The target is thioredoxin: MTEVLLFTQETCGACATQREKNEGIEDAYPDVEFREVDIQTDLETAEKYGVRKTPTTLVYANGNQTDEFIGIVERDELEAAIERAEQPSTGLAQRLASIVRR

The starting binder is a nanobody, numbered sequentially along its chain: EVQLVESGGGLVQPGGSLTLSCAASGSTDSIVLMAWYRQAPGKKRELVAGILSTGGTKYMDSVKGRFTISRDNAKNSVYLQMNSLRAEDTAVYYCTAIVDDPVRFVQWLYWGQGTLVTVSS

Co-folded model of the target and the binder:
């Protein structure tokens, strides 16, 4: 299962911009779960994912992080990350990519 | 990077007073808001009081008139004067800071480690 998490804060102007850039993305990817997490009110989730900056967008495939975007991410860039995460053969290659990003 | 150091927590009787302090240190001058949150056992973390760099203040209803938030910009510090303390004020109090990063266009949220306030007779 592919999941996209957008981490936000109330005082974050760029977070509003990111929401606008993401407008309608759920319609393009009906099998992807999209979640928004407010890091000021949901501290446990923010700590679980290690997020202290907003906006941050994380992409997960089958419980593994495949992409991380700190700051604004453009729509085409996010869509490319989602599409990589949905590809079955990409799952084998993405295990190695998660090692590189650390 | 910002580090927050809280102090001033402890045990106090109902009706007593405490002053919490939080000193911010690190590499950034762009703090836009500092605040105190608290978490009592079994409850969600809640905003107690906040102060903008421009001086505007905000308080939760149950502490208005009893708590006062203030700041010293020269020391990058915020203070919470807590008066007329009640048992329901017992919680771990956390200092927070929101910091703009105008180069990367993100806001950082920093948390202190917390300081325990116990109000008990």
């Amino acid at each position: 299962m592919t999941e996209v998490l957008l981490f936000t804060q109330e005082t974050c102007g760029a977070c509003a911009t990111q929401r606008e850039k993401n407008e309608g993305i759920e319609d393009a990817y009906p099998d992807v779960e999209f979640r928004e997490v407010d890091i000021q009110t949901d501290l446990e989730t923010a700590e679980k994912y290690g997020v202290r900056k907003t906006p941050t967008t994380l992409v997960y495939a089958n419980g593994n992080q495949t992409d991380e975007f700190i700051g604004i991410v453009e729509r085409d860039e996010l869509e490319a990350a989602i599409e990589r995460a949905e590809q079955p053969s990409t799952g084998l290659a993405q295990r190695l990519a998660s090692i590189v990003r650390r | 990077e910002v580090q927050l150091v809280e102090s001033g927590g402890g045990l106090v009787q109902p009706g007593g007073s405490l002053t919490l302090s939080c000193a911010a240190s690190g590499s950034t001058d762009s703090i836009v808001l500092m605040a105190w949150y608290r978490q009592a056992p079994g409850k969600k973390r809640e905003l107690v009081a906040g102060i903008l760099s421009t001086g505007g203040t905000k308080y939760m209803d149950s502490v208005k008139g009893r708590f006062t938030i203030s700041r010293d910009n020269a020391k990058n510090s915020v203070y919470l004067q807590m008066n007329s303390l009640r048992a329901e004020d017992t919680a771990v109090y956390y200092c927070t800071a929101i910091v703009d990063d105008p180069v990367r266009f993100v806001q950082w949220l920093y948390w202190g480690q917390g300081t325990l306030v116990t109000v008990s007779s």

Every structure and outcome described here is a computational prediction, not a measurement.

The first mutant carries Q107L in the binder's CDR3 loop. The Gln107 side chain lies against the target's Thr11 and Cys12, hydrogen bonding to both backbones and the Thr11 hydroxyl, while its own backbone bonds to target Gln9 and Thr54. The mutant comes out behind in the prediction, so the starting design remains the parent sequence, the best so far and the basis for the next swap. Leucine cannot be placed reliably, perhaps because it lacks glutamine's hydrogen-bonding amide.

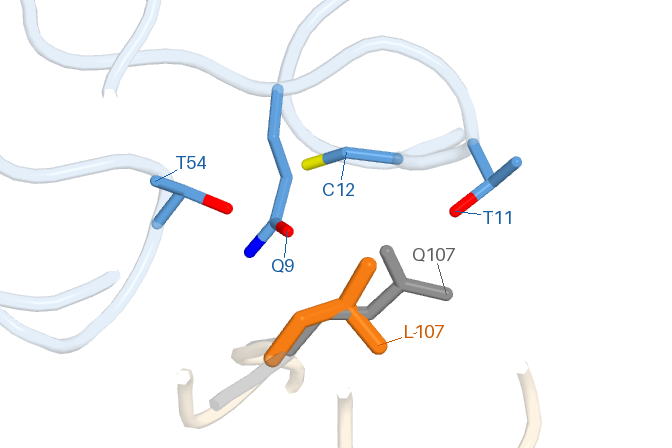
Q107L is shown with the old side chain gray, the new one orange, and target Gln9, Thr11, Cys12 and Thr54 blue. The close-ups each come from a single predicted structure, whose polar contacts are dashed; only those that persist from model to model count as bonds in the text.

L109W changes a CDR3 leucine that touches target Ile39 and Gln40 and pairs with the backbone of Arg52. The prediction puts it about level, and the parent sequence stays. Tryptophan keeps the pairing and trades Gln40 for Leu43. Binder Arg45 gains a salt bridge to target Glu47 while Gln107 loses its bond to target Gln9, changes that may cancel.

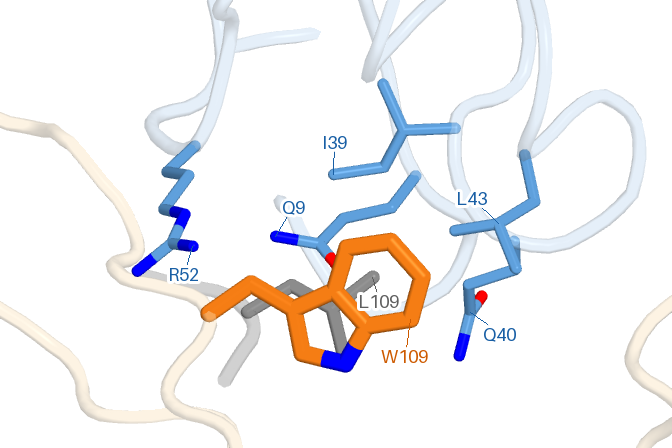
L109W is shown with target Ile39, Gln40, Leu43 and Arg52.

I98T replaces a CDR3 isoleucine resting against target Thr11. This mutant comes out far ahead and becomes the parent sequence. Thr98 hydrogen bonds to target Gln9 and Gln40, suggesting that a small hydroxyl-bearing side chain suits these polar loop residues better than hydrocarbon does.

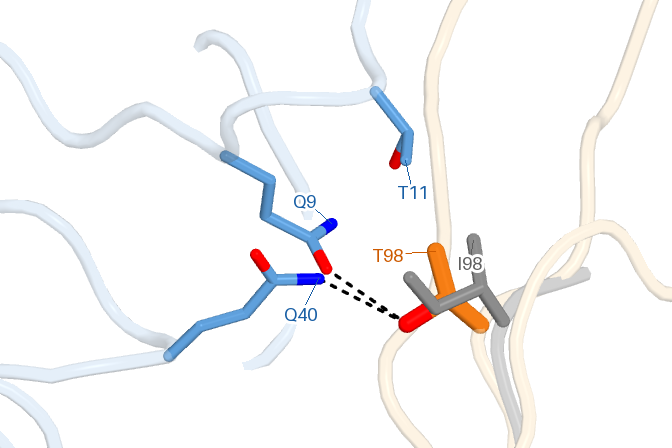
I98T appears beside target Gln9, Thr11 and Gln40.

Q107N shortens the binder side chain that bonds to target Thr11 and Cys12 by one carbon. It falls far behind in the prediction. The modelled placement is uncertain, but the amide may need glutamine's full reach to meet all its partners.

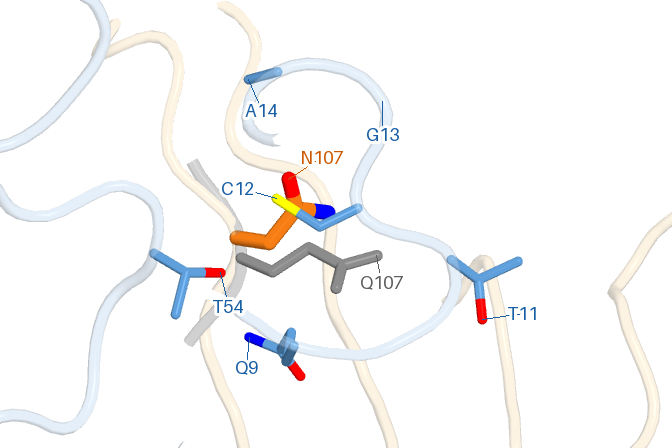
Q107N is shown with target Gln9, Thr11, Cys12 and Thr54.

In CDR1, V32L enlarges a valine that only grazes target Thr11. The result is far behind the parent sequence. Leu32 makes no consistent contact with the target, and the contacts do not explain so large a loss.

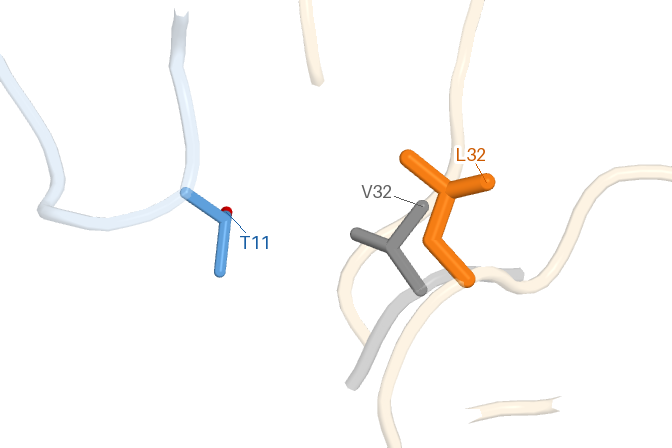
V32L appears near target Thr11.

Q107I puts a branched hydrocarbon in place of the binder amide that engages target Thr11 and Cys12. The prediction leaves it far behind. No dependable arrangement emerges, though isoleucine, like leucine, could supply none of the side-chain hydrogen bonds.

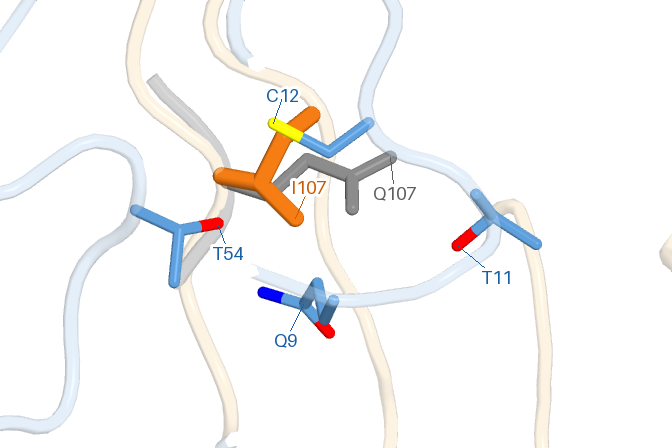
Q107I is drawn with target Gln9, Thr11, Cys12 and Thr54.

Q107S offers the same target residues a short hydroxyl side chain instead, and comes out behind. Ser107 keeps the backbone bonds to target Gln9 and Thr54 and touches Cys12, but seems too short to bond with Thr11 or Cys12. Binder Val106 also loses contact with Thr54.

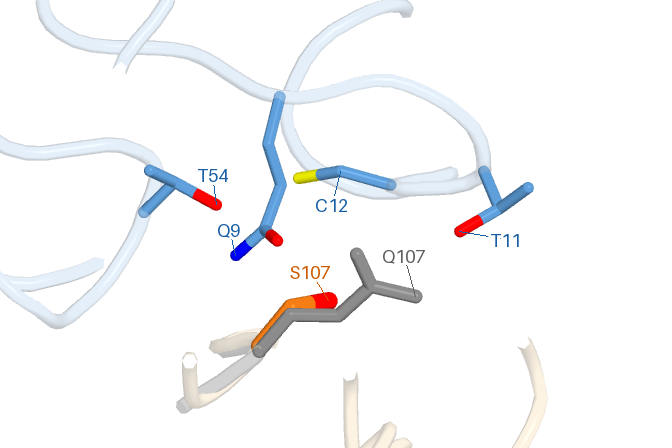
Q107S is shown among target Gln9, Thr11, Cys12 and Thr54.

V106I adds a carbon to a CDR3 valine that, in the current parent sequence, leans on target Thr54. The mutant comes out ahead, and the swap is carried forward. Ile106 reaches target Lys53 and the strand residue Ile70 as well as Thr54, so it probably fills this space more completely.

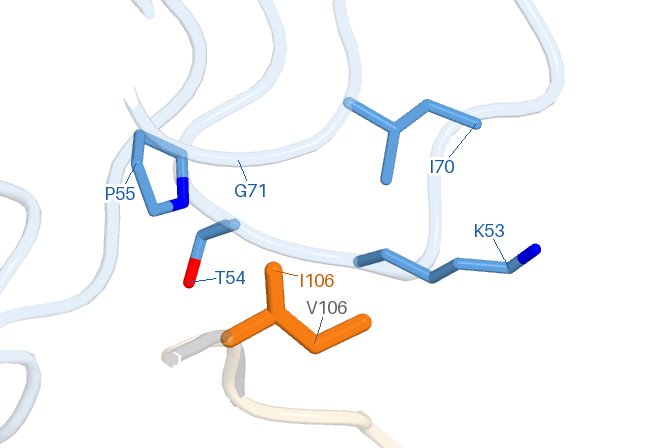
V106I appears with target Lys53, Thr54 and Ile70.

Q107S is now made alongside Ile106, replacing the amide bonded to target Thr11 and Cys12. Here it lands far behind. Serine retains its backbone bonds and touches target Gln9 and Cys12, but the side-chain bonds vanish. Binder Leu33 and Ile106 lose target Thr11 and Thr54 respectively, hinting that glutamine also steadies nearby contacts.

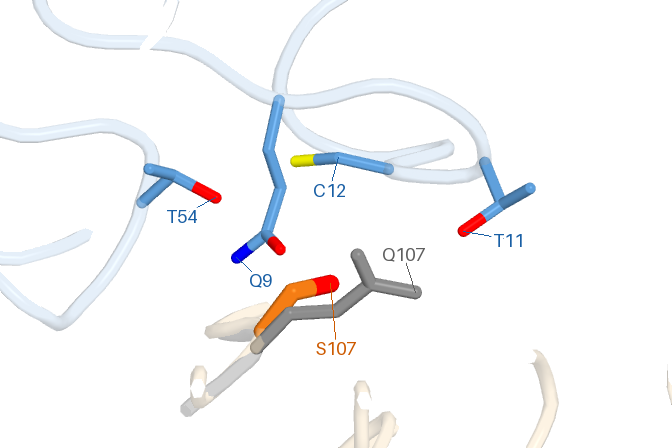
Q107S is drawn beside target Gln9, Thr11, Cys12 and Thr54.

Q107D exchanges that same amide for a shorter, negatively charged side chain. In the prediction it trails far behind. Asp107 holds the backbone bonds but makes none to target Thr11 or Cys12, plausibly because it has less reach and cannot donate a side-chain hydrogen bond. Binder Ile106 again parts from target Thr54.

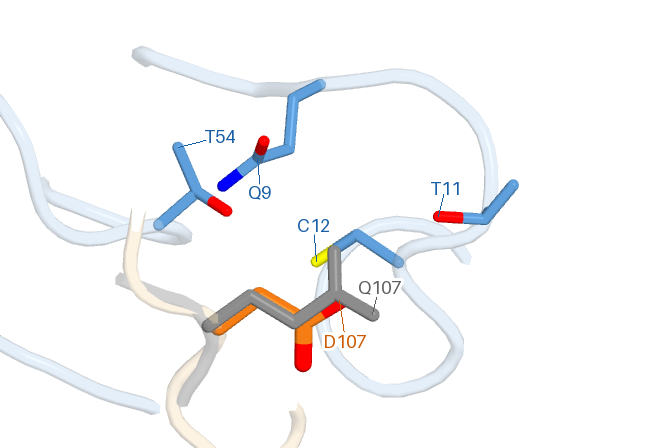
Q107D is shown with target Gln9, Thr11, Cys12 and Thr54.

W108V shrinks a CDR3 tryptophan that lies against target Lys53. It comes out ahead and becomes the parent sequence. Val108 still touches Lys53, and binder Phe105 now meets target Ala14 and Ile72, although binder Leu33 loses its packing against Thr11. Removing the bulky ring may let the loop settle more favorably.

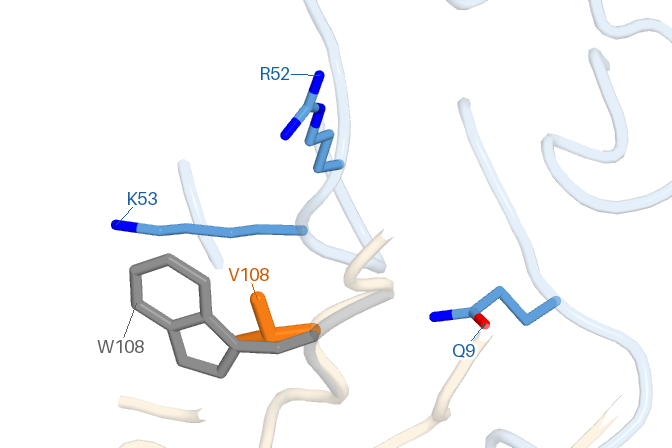
W108V appears beside target Gln9, Arg52 and Lys53.

V108D introduces a negative charge where that valine touches target Lys53. The prediction places it behind. Asp108 forms salt bridges with target Arg52 and Lys53, yet binder Phe105 loses both its contacts. Charge pairing apparently does not repay the lost nonpolar packing and the cost of stripping water from a carboxylate.

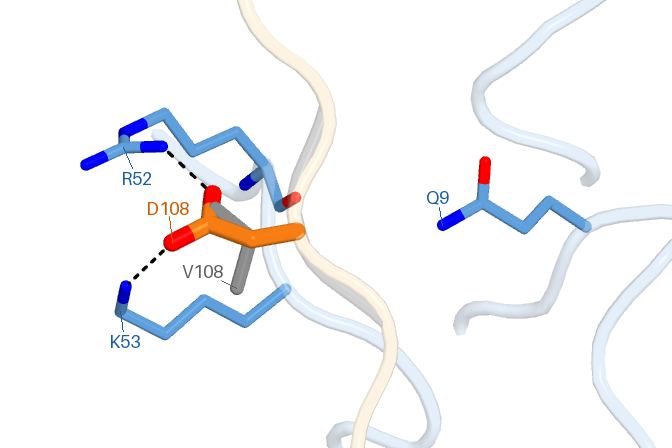
V108D is shown with target Gln9, Arg52 and Lys53.

Q107N, made on the updated parent sequence, shortens the side chain reaching target Thr11 and Cys12. This mutant comes out behind. Asn107 bonds to the Thr11 hydroxyl and the Cys12 backbone, but the bonds to the Thr11 backbone and target Gln9 are gone. Length therefore seems to matter even when the amide is preserved.

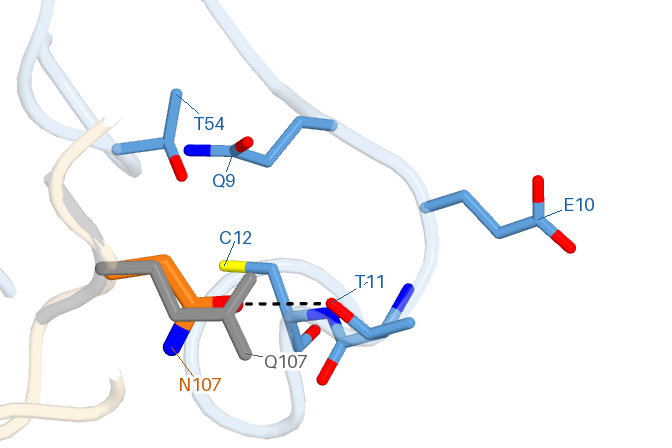
Q107N is drawn with target Gln9, Glu10, Thr11, Cys12 and Thr54.

F105G removes the CDR3 ring that contacts target Ala14 and Ile72. The prediction is about even, and the swap is not kept. Gly105 only brushes target Ala14, Thr54, Pro55 and Gly71, while binder Leu33 regains Thr11. The ring may contribute little, or glycine's flexibility may make up for its loss.

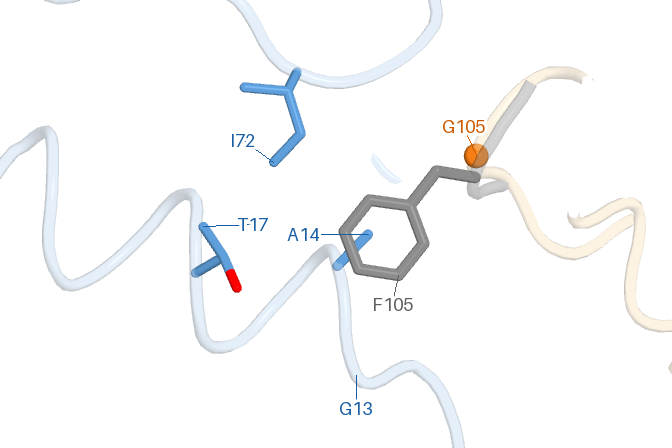
F105G appears with target Gly13, Ala14, Thr17 and Ile72.

L109W enlarges a binder leucine that now touches target Ile39 and pairs with the Arg52 backbone. It falls behind the parent sequence. Trp109 keeps these interactions and adds packing with target Gln40, Leu43 and Arg52, while binder Leu33, Arg45 and Trp111 also gain contacts. These gains do not explain the result, and show that more contact need not improve predicted binding.

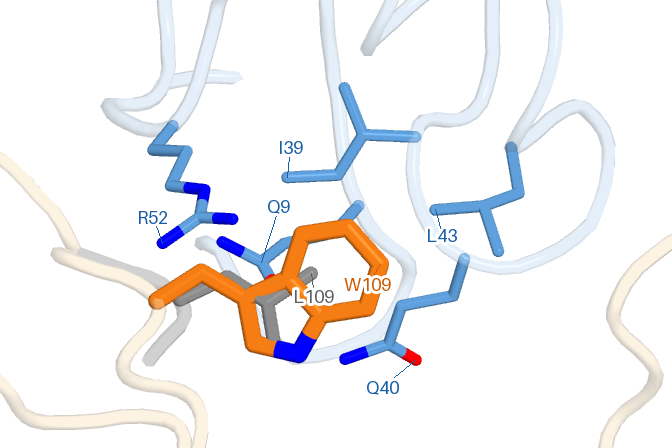
L109W is drawn beside target Ile39, Gln40, Leu43 and Arg52.

L109Y puts tyrosine in place of the same leucine next to target Ile39. The mutant comes out far behind. Tyr109 keeps Ile39 and the backbone pairing and reaches target Leu43, and binder Arg45 bridges to target Glu47. No lost contact accounts for this, though an aromatic ring may fit awkwardly in this version of the loop.

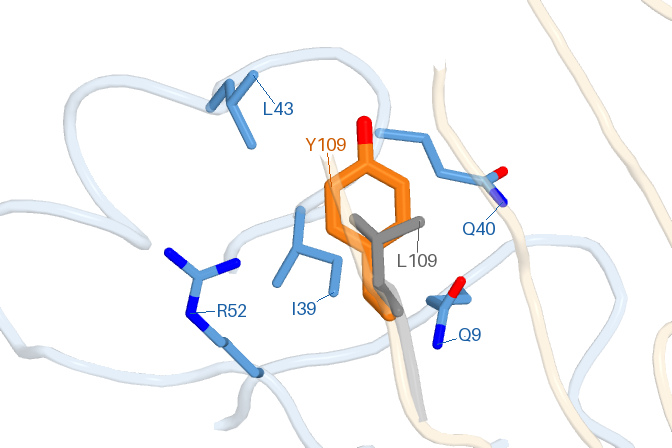
L109Y is shown with target Ile39, Gln40, Leu43 and Arg52.

Q107A trims the binder side chain bonded to target Thr11 and Cys12 to a methyl group. The prediction puts it behind. Ala107 keeps its backbone bonds, binder Val32 gains contact with Thr11, and binder Ile106 loses target Thr54. The missing amide bonds are the likely cost.

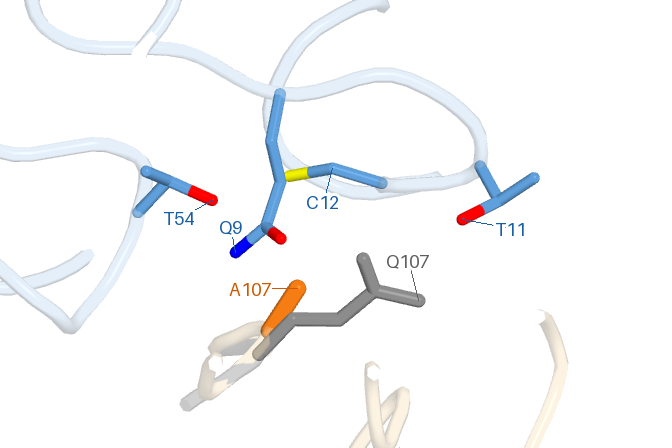
Q107A appears among target Gln9, Thr11, Cys12 and Thr54.

Q107L replaces that glutamine, still bonded to target Thr11 and Cys12, with a nonpolar residue of similar size. It comes out far behind. Leu107 touches target Gln9 and Cys12, but its only hydrogen bond is the backbone pairing with Thr54, and binder Phe105 loses its contacts. Bulk alone appears to be no substitute for the amide.

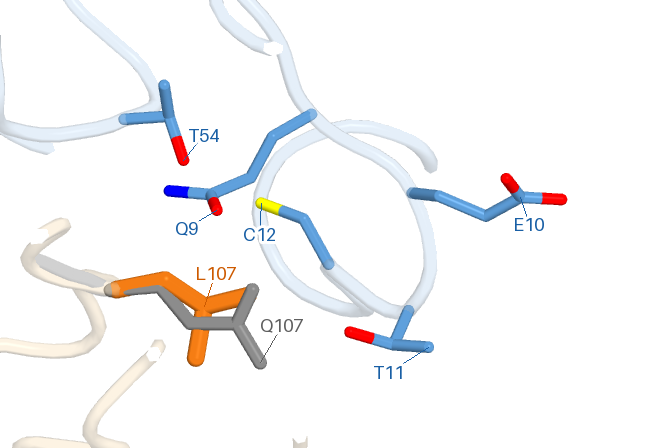
Q107L is shown with target Gln9, Glu10, Thr11, Cys12 and Thr54.

L33H changes a CDR1 leucine in faint contact with target Thr11 and Gln40. It runs about level in the prediction, leaving the parent sequence unchanged. His33 sits against Thr11, a contact that seems to matter little.

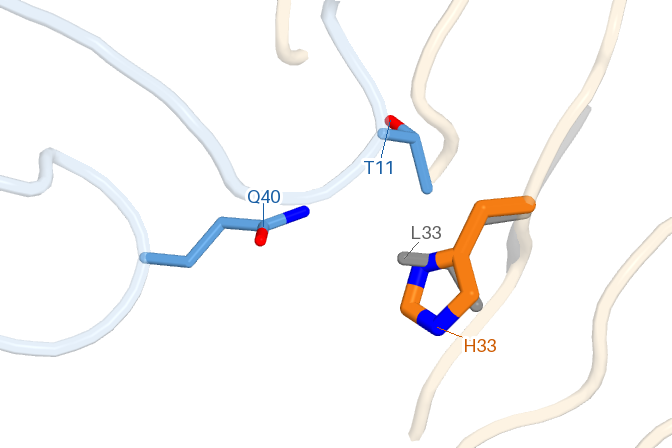
L33H appears beside target Thr11 and Gln40.

The best design combines I98T, V106I and W108V, and comes out far ahead of the start, with a confidently predicted interface: EVQLVESGGGLVQPGGSLTLSCAASGSTDSIVLMAWYRQAPGKKRELVAGILSTGGTKYMDSVKGRFTISRDNAKNSVYLQMNSLRAEDTAVYYCTATVDDPVRFIQVLYWGQGTLVTVSS

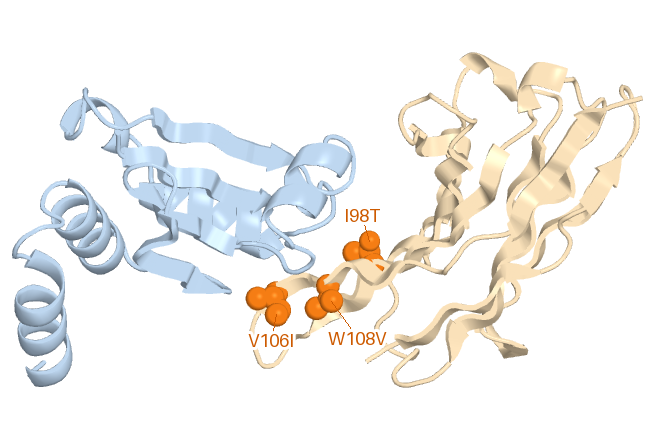
The final complex is shown with the target pale blue, the binder pale orange, and the side chains changed by I98T, V106I and W108V as orange spheres.

Against this thioredoxin, the predictions favor an interface carried by CDR3. Binder position 107 calls for glutamine, whose length and amide appear matched to the target's Thr11 and Cys12; every replacement tried falls behind. At 98, threonine's hydrogen bonds to target Gln9 and Gln40 accompany the largest gain. Aliphatic side chains are favored nearby: isoleucine at 106 against target Lys53 and Thr54, valine at 108 against Lys53, and leucine at 109 against Ile39. Backbone bonds from 107 and 109 fasten the loop to target Thr54 and Arg52, while the binder's framework residues Tyr37, Arg45 and Trp111 gather on the target's helical Leu43.

The predictions tolerate glycine at binder position 105 and histidine at 33. They argue against replacing Gln107, enlarging Val32 to leucine, or placing an aromatic ring at 109 or aspartate at 108, even where the swap adds contacts or salt bridges.